# Side-chain swaps in a minibinder against a YbjN domain protein

The target is a YbjN domain-containing protein from Mycobacteriaceae. The binding site spreads across its β-strands, their neighbouring loops and a helical surface. The binder has 84 residues and three helices, with a long loop between the second and third.

Target sequence: MATLADRLAAVLAEVLAVDSEPDGALTVRHDGTLASLRVVPIADDLELVSLTQILGWDLPLTMTLRQRAAEQADLSQLGTVTLVEKDAESADAMLRYNFPGTGLTDDALRTLVLLVLAKGVDIRGVLTG

Starting binder: SIEELFERLYELQERYEEDDDEDILEEIDELVDELADAMQDQTGRLIEDYIEKHGELKAPLEEVFDPGLWRRFRRKLRRKFRRR

The predicted pose of the binder on its target:
């Protein structure tokens, strides 16, 4: 009855600070990080939840950062750690996770998002420590 | 099934809340890995089935990964350190 986007907003608002954006995306805050969630209907009976969590802006693009990001990307099963290089000396780091929201209960949606956000906080610590 | 994996996850989370046992955290991590694989496999099958029947998706996957999300975060944060 309610849309997936409405369900996401409601379940996350129980446990996180959630801002609804004009384009329908949700911005959430968790433990010092920001993430954006968007529902994308890619098929009649399949809606993906696209989550992007910012792990760091304008990080020094060193060999250490590249190594740590690659190691975290290999270890992570909830999302992909990527560096978006802005020039030879700096990059933004993010965690991106897409999952099928269609058919998930409210409890499953809340649990999965919280797990991903927690992993992102841990990964940020590794990348910036 | 995915639902069964979530139910096992909820049970482990309840046990962890009552008993601060690090072994439970390892069980949760292993279950999360299993869940992630199952969800990825299901998504892949649904996408393949839909394309087989209809020839294309309703939205290109590239839009899900659109860098436009950076623009929204930047405006909200008023990112001064990008000018350094």

All structures and binding effects described here are computed, not measured. Each step alters the best design so far, and its swaps are carried forward only if the prediction improves. Swapped residues always belong to the binder, and target residues are identified as such.

## Step 1: Asp37 to Tyr, Lys58 to His, Ala59 to Phe, Phe81 to Glu

This variant shows a loss in predicted affinity. In the starting design, loop residue Lys58 forms a backbone hydrogen bond with target Ile42 and a salt bridge with target Asp44. Asp37 and Ala59 only graze the target, and Phe81 has no stable partner. Mostly uncharged histidine would replace that salt bridge poorly, but the variant cannot be placed reliably, so the cause stays open.

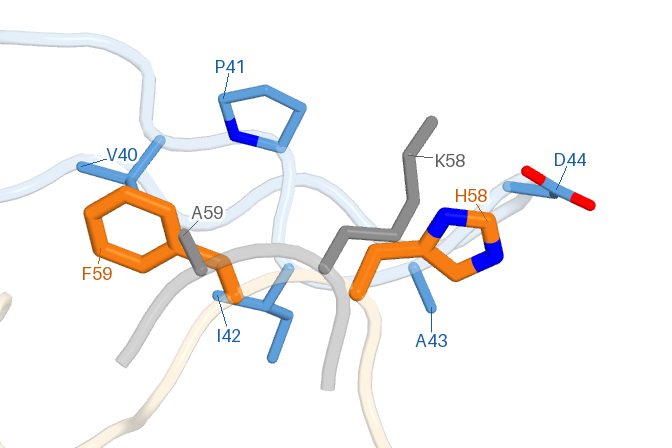
Lys58 to His and Ala59 to Phe beside target Val40 through Asp44, with old side chains gray, new ones orange and target residues blue. Here and below, any dashes link polar atoms that lie close in one sampled model; the text goes by what most predictions agree on, which may be fewer bonds.

## Step 2: Thr43 to Ala, Lys76 to Arg

The variant is predicted to perform better than the starting design, and both swaps are kept. In helix 2, Ala43 preserves threonine's contact with target Pro100. In helix 3, Lys76 only brushed target Glu21 and Thr27, whereas Arg76 lies against Glu21 and forms a salt bridge with target Asp23. Arginine's broad, charged tip plausibly suits this acidic patch, although Ala43 may contribute.

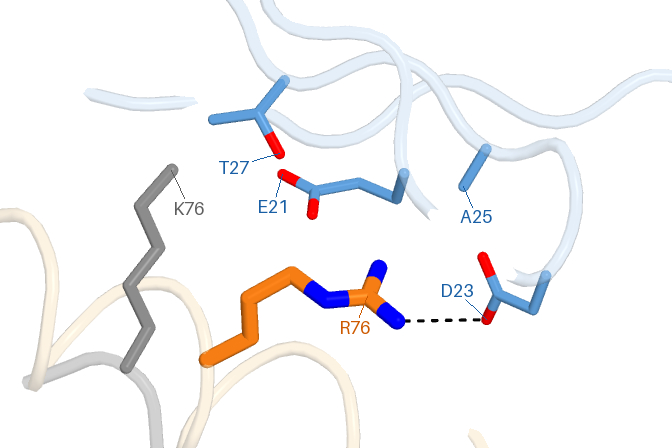
Lys76 to Arg near target Glu21, Asp23 and Thr27, with the old binder laid onto the new pose.

## Step 3: Asp29 to Glu, Arg72 to Leu

The model suggests that these swaps hinder recognition of the target. Position 29, in helix 2, loses a faint contact with target Gln77. Position 72, in helix 3, skims target Asp23 before and after. Removing a positive charge near an aspartate may cost some attraction, but such marginal contacts explain little.

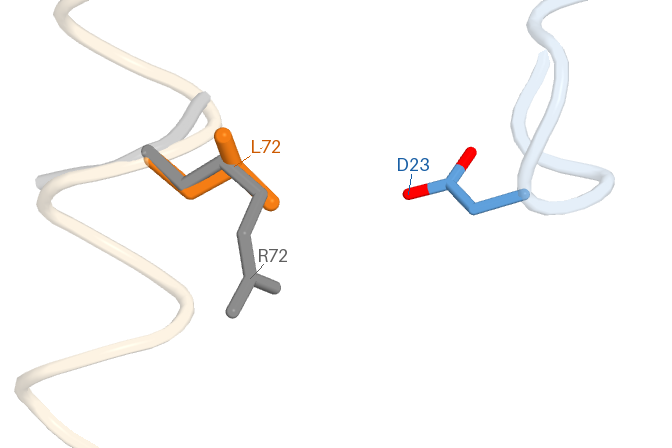
Arg72 to Leu near target Asp23.

## Step 4: Glu63 to Lys, Arg76 to Met

With these swaps, the binder is predicted to end up much weaker. No dependable pose emerges. Methionine cannot make Arg76's salt bridge with target Asp23. Meanwhile, Lys63 reverses the charge of a loop residue whose backbone bonded to target Arg38. Either change could spoil the charge match.

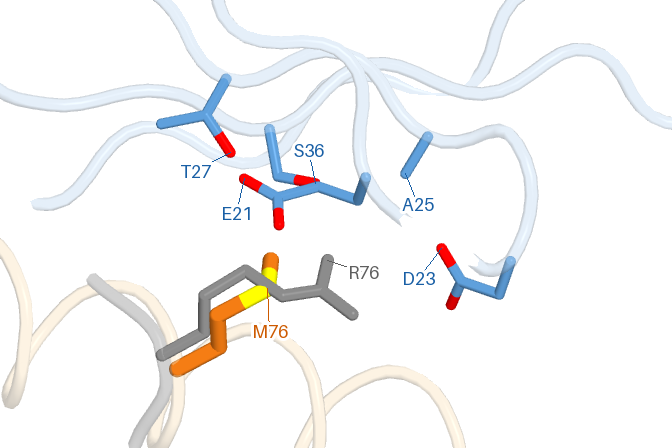
Arg76 to Met near target Glu21, Asp23 and Thr27.

## Step 5: Phe65 to Ile, Phe81 to Trp

These swaps make predicted binding little different, and neither is kept. In the loop, Ile65 retains only a trace of phenylalanine's contact with target Asn98. In helix 3, the larger Trp81 still meets target Trp57 and also reaches target Leu34. The effects may cancel, or both may be small.

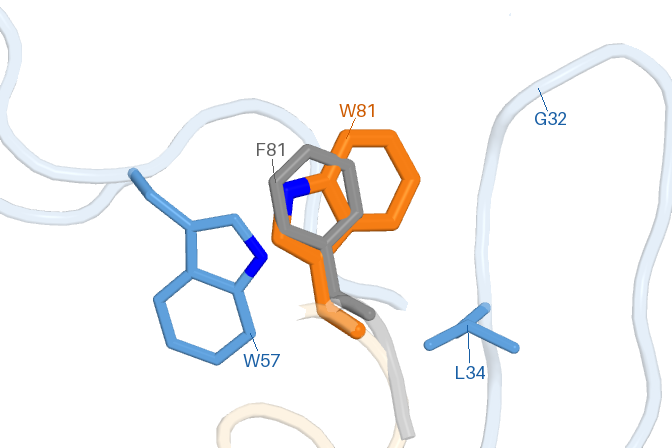
Phe81 to Trp beside target Leu34 and Trp57.

## Step 6: Leu9 to His, Tyr10 to Val, Tyr50 to Asp, Val64 to Leu

The combined change badly hurts predicted binding and leaves the pose uncertain. Leu9 was peripheral, but its helix 1 neighbour Tyr10 lay against target Asp107 and Thr111 and hydrogen-bonded to the backbone of target Ala108. Valine lacks that reach and hydroxyl group. Asp50 puts negative charge where tyrosine met target Asp44, and Leu64 adds bulk where valine fitted against target Val40, Leu48 and Asn98. Any of these could matter.

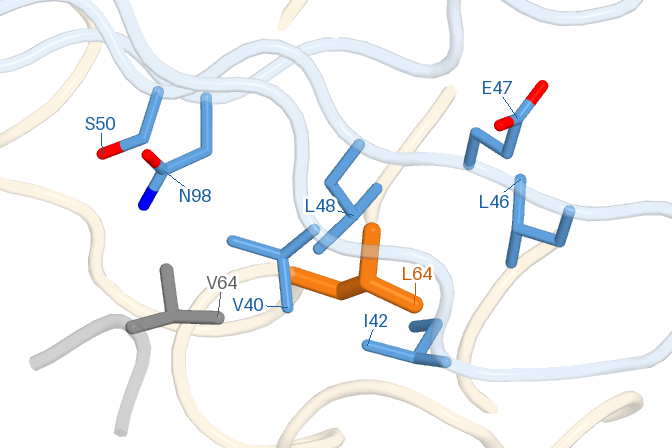
Val64 to Leu near target Val40, Leu48 and Asn98, with the variant laid onto the earlier pose.

## Step 7: Tyr50 to Asn, Phe81 to Ala

This pair brings a large loss in predicted affinity. Tyr50, in helix 2, covered target Ala43 and Asp44, while Asn50 reaches only Ala43. Binder Lys58 also stops resting against Asp44. Ala81 hardly reaches target Trp57, which phenylalanine contacted. Removing both rings probably leaves too little surface buried, despite some new contacts elsewhere.

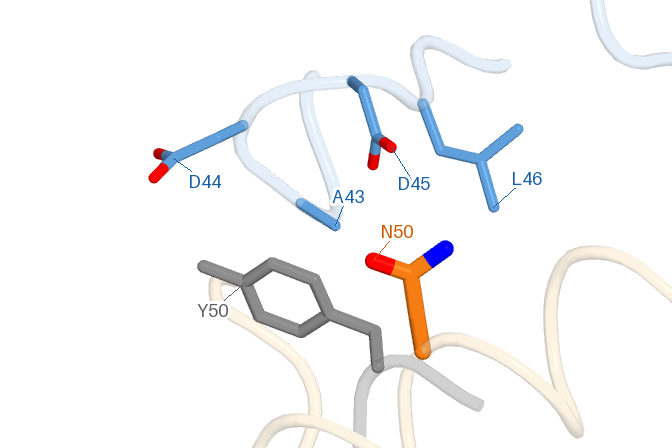
Tyr50 to Asn beside target Ala43 and Asp44.

## Step 8: Val32 to Asn, Arg74 to Tyr

The variant is predicted to perform far worse than the best design so far, and its placement is unreliable. Val32, in helix 2, sat against target Gln77 and Leu78. Arg74, in helix 3, lay along target Ile54, Trp57 and Val84. Polar asparagine may suit the leucine poorly, and a rigid ring may not follow arginine's flexible path.

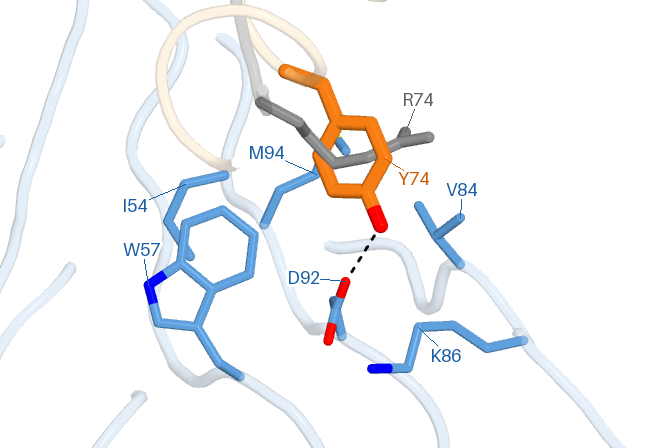
Arg74 to Tyr near target Ile54, Trp57 and Val84.

## Step 9: Leu46 to Arg, Ala59 to Leu

The model suggests that this pair impairs recognition. Position 46, in helix 2, keeps its contact with the target's own Leu46, and arginine adds a hydrogen bond to the backbone of target Asp45. Loop position 59 trades target Ile42 for Pro41. The new bond may not repay the cost of placing a charge against a hydrophobic residue.

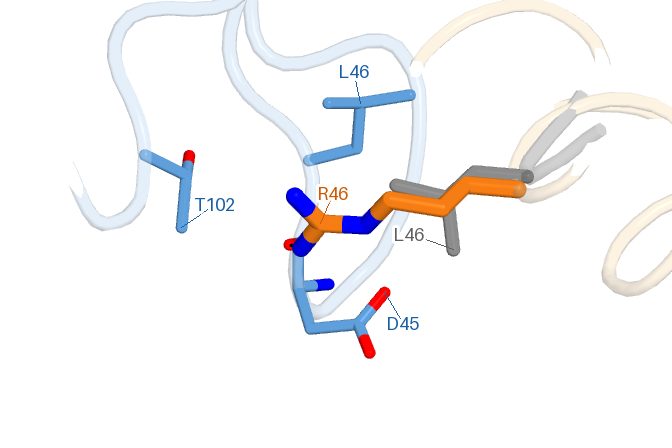
Leu46 to Arg beside target Asp45 and Leu46.

## Step 10: Arg72 to Glu, Arg84 to Gln

Making these swaps gives a weaker binder in the prediction. At the binder's C-terminus, Gln84 replaces a like-charge encounter with target Arg29 by a hydrogen bond. Glu72, however, brings negative charge close to target Asp23. That repulsion may outweigh the improvement at the terminus.

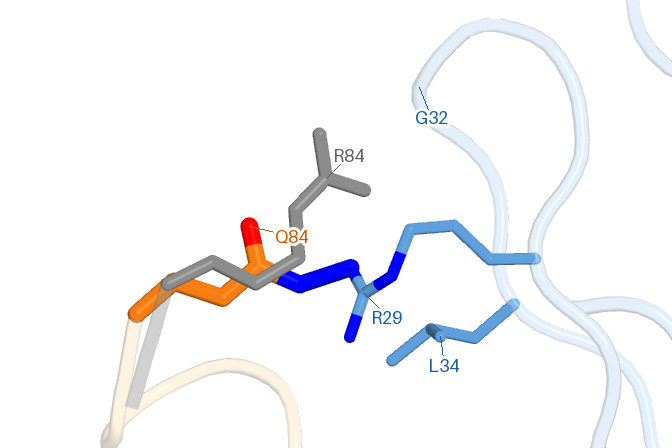
Arg84 to Gln beside target Arg29.

## Step 11: Glu3 to Gln, Phe65 to Glu, Trp70 to Phe, Phe81 to Gln

Together these swaps make predicted binding stronger, and all are carried forward. In helix 3, Trp70 leaned on target Arg96, whereas the smaller Phe70 settles against hydrophobic target Ile54 and Met94. Binder Phe73 now reaches Ile54 too. Gln81 exchanges nonpolar contact with target Trp57 for a hydrogen bond. Gln3 only grazes target Thr105, and Glu65 lightly touches target Arg96 and Asn98. A closer fit of helix 3 is a plausible explanation, but no swap is isolated.

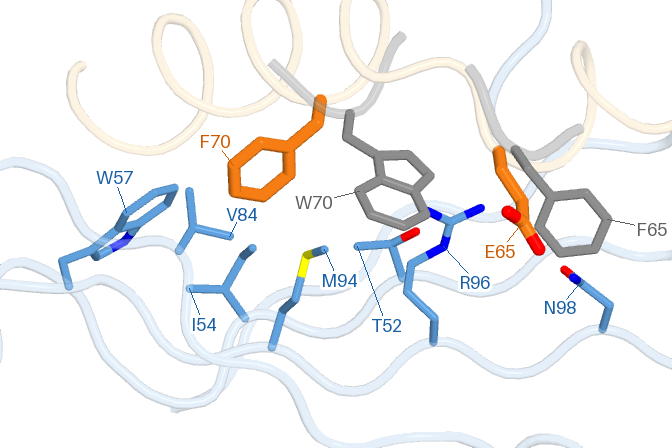
Trp70 to Phe and Phe65 to Glu near target Ile54, Met94, Arg96 and Asn98.

## Step 12: Asp33 to Thr, Val64 to Glu

This change sharply hurts predicted binding. In helix 2, Thr33 still touches target Gln77 but loses aspartate's hydrogen bond to it. Val64 rested against target Val40 and Asn98, its backbone bonded to target Ser50 and Arg96. Glu64 keeps only a glancing contact with Arg96. A long, charged side chain seems ill suited to this snug, partly hydrophobic spot.

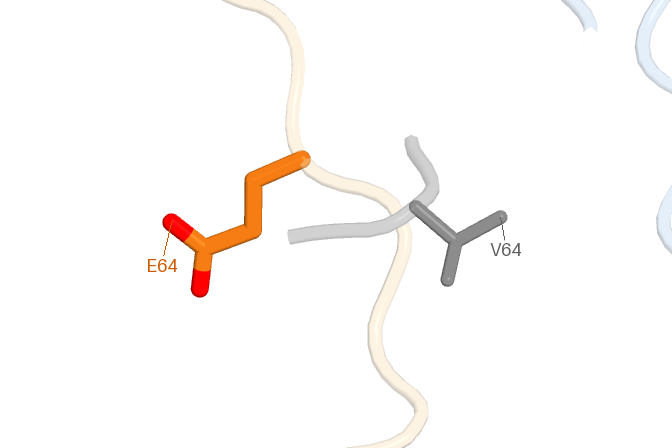
Val64 to Glu, with the old binder laid onto the new pose and no target residue close enough to draw.

## Step 13: Met39 to Leu, Gln40 to Asn

Predicted affinity is roughly level, so these helix 2 swaps are not kept. Leu39 meets target Pro100 and Leu112 just as methionine did, and position 40 has no lasting contact in either form. This nonpolar patch appears to accept both hydrophobic side chains.

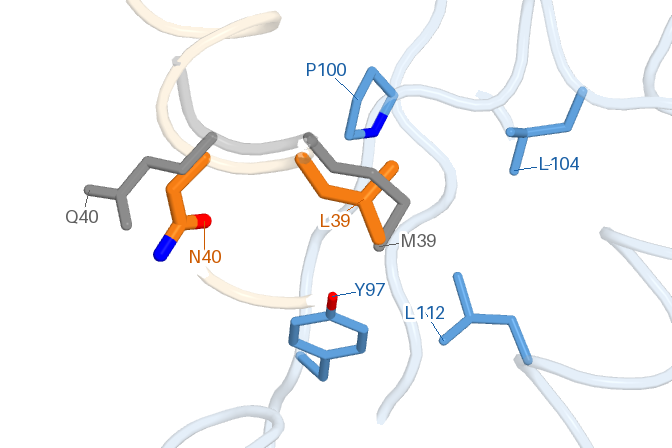
Met39 to Leu and Gln40 to Asn near target Pro100 and Leu112.

## Step 14: Ala43 to Val, Leu46 to Phe

The variant is predicted to perform worse than the best design so far. Both larger side chains touch more of the target: Val43 adds Leu48, and Phe46 adds Ala43 and Asp45. Yet binder Ile47 loses target Leu46, and binder Val64 loses its backbone bond to target Arg96. The added bulk may push neighbouring residues off their partners.

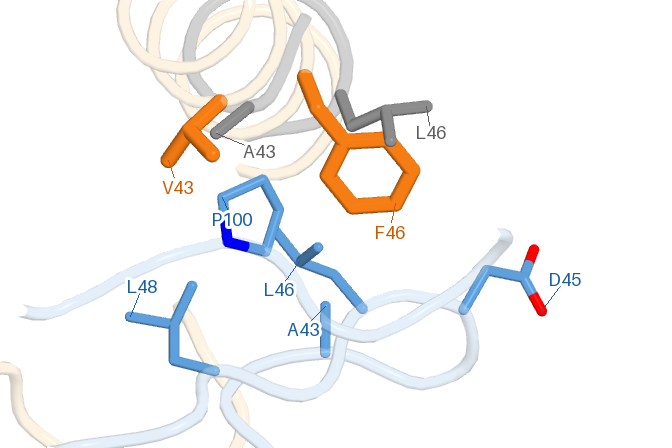
Leu46 to Phe and Ala43 to Val near target Ala43, Asp45, Leu46, Leu48 and Pro100.

## Step 15: Met39 to Leu, Val64 to Thr

The model suggests that these swaps enhance recognition, and both are kept. Leu39 again preserves methionine's contacts. Thr64 retains contact with target Val40 and the backbone bond to target Ser50, and it now hydrogen-bonds to target Arg96 through its side chain. Threonine offers valine's compact shape with a hydroxyl group. Because Leu39 brought no evident gain in step 13, Thr64 is the likelier cause.

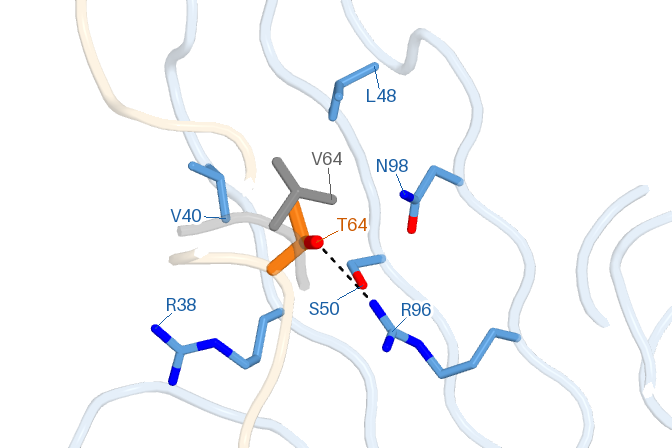
Val64 to Thr among target Val40, Ser50, Arg96 and Asn98.

## Step 16: Lys58 to Pro, Leu77 to Met

With this pair, the binder ends up far weaker in the prediction. The pose shifts. Pro58 touches target Val40 but loses the backbone bond to target Ile42 and the salt bridge with target Asp44. Proline has neither a backbone NH nor a charge, and it restricts the loop's shape, which may explain the movement. In helix 3, Met77 also loses leucine's contact with target Trp57.

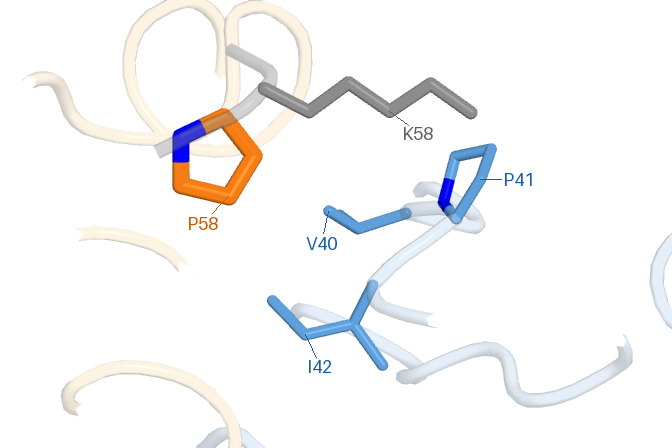
Lys58 to Pro near target Val40, Pro41 and Ile42, with the old binder laid onto the new pose.

## Step 17: Tyr10 to Met, Arg72 to Lys

These swaps make predicted binding much weaker. Met10 still touches target Asp107 but gives up target Thr111 and the hydrogen bond to the backbone of target Ala108. Lys72 gains a salt bridge with target Asp23, where arginine had no stable contact. Losing tyrosine's ring and hydroxyl is therefore the more likely cause.

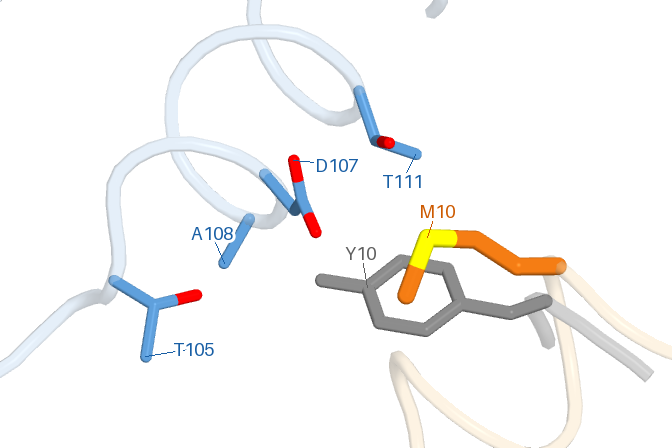
Tyr10 to Met beside target Asp107, Ala108 and Thr111.

## Step 18: Ile47 to Lys, Lys58 to Pro

The change severely hurts predicted binding, and no trustworthy pose is found. Lys47 puts a charge in helix 2 where isoleucine nestled against target Ile42 and Leu46. Pro58 again replaces the lysine that held target Ile42 and Asp44. Both plausibly undermine the same patch.

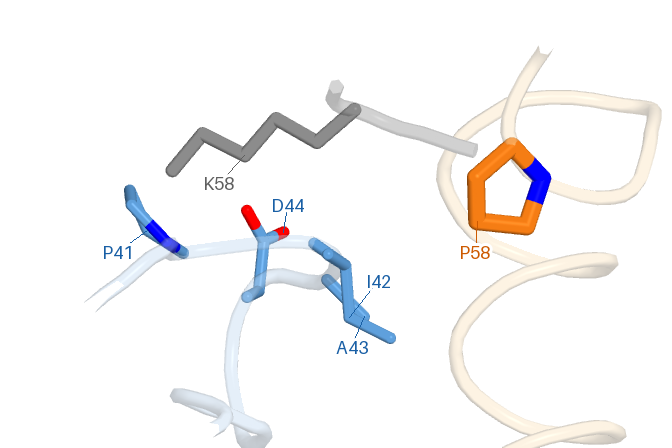
Lys58 to Pro near target Ile42, Ala43 and Asp44, with the variant laid onto the earlier pose.

## The resulting design

The best design overall comes from step 15. It carries Gln3, Leu39, Ala43, Thr64, Glu65, Phe70, Arg76 and Gln81. Its interface is modelled with confidence, and its predicted binding is far better than that of the starting design.

Final binder: SIQELFERLYELQERYEEDDDEDILEEIDELVDELADALQDQAGRLIEDYIEKHGELKAPLEETEDPGLFRRFRRRLRRKQRRR

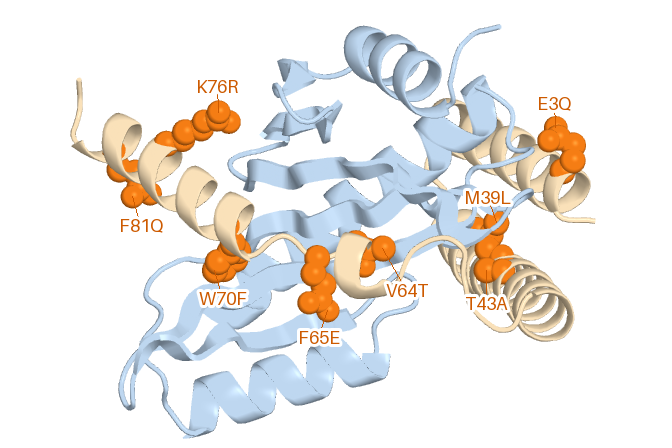
The final complex, with the target pale blue, the binder pale orange and side chains that differ from the start shown as orange spheres.

## What this target wants from a binder

The predictions favor hydrophobic contacts of the right size, supported by polar anchors, although most swaps were assessed only in combination. In helix 1, they favor Tyr10 against target Asp107, Ala108 and Thr111. In helix 2, they favor Val32 and Asp33 at target Gln77 and Leu78, leucine or methionine at 39, a small residue at 43, aliphatic Leu46 and Ile47, and a ring at 50.

In the loop, the preferred residues are Lys58, which holds target Ile42 and Asp44, and compact Thr64, which bonds to target Ser50 and Arg96. In helix 3, Phe70 and Phe73 cover the hydrophobic surface around target Ile54 and Trp57. Arg74 and Arg76 supply salt bridges, in the final model to target Asp58 and Asp92 and to target Glu21, respectively.

The predictions argue against proline at 58, removing the tyrosines at 10 and 50, and placing charges or extra bulk in the snug positions 43, 46, 47 and 64. They also discourage negative charge near target Asp23. An added contact seems worthwhile only when the existing anchors stay in place.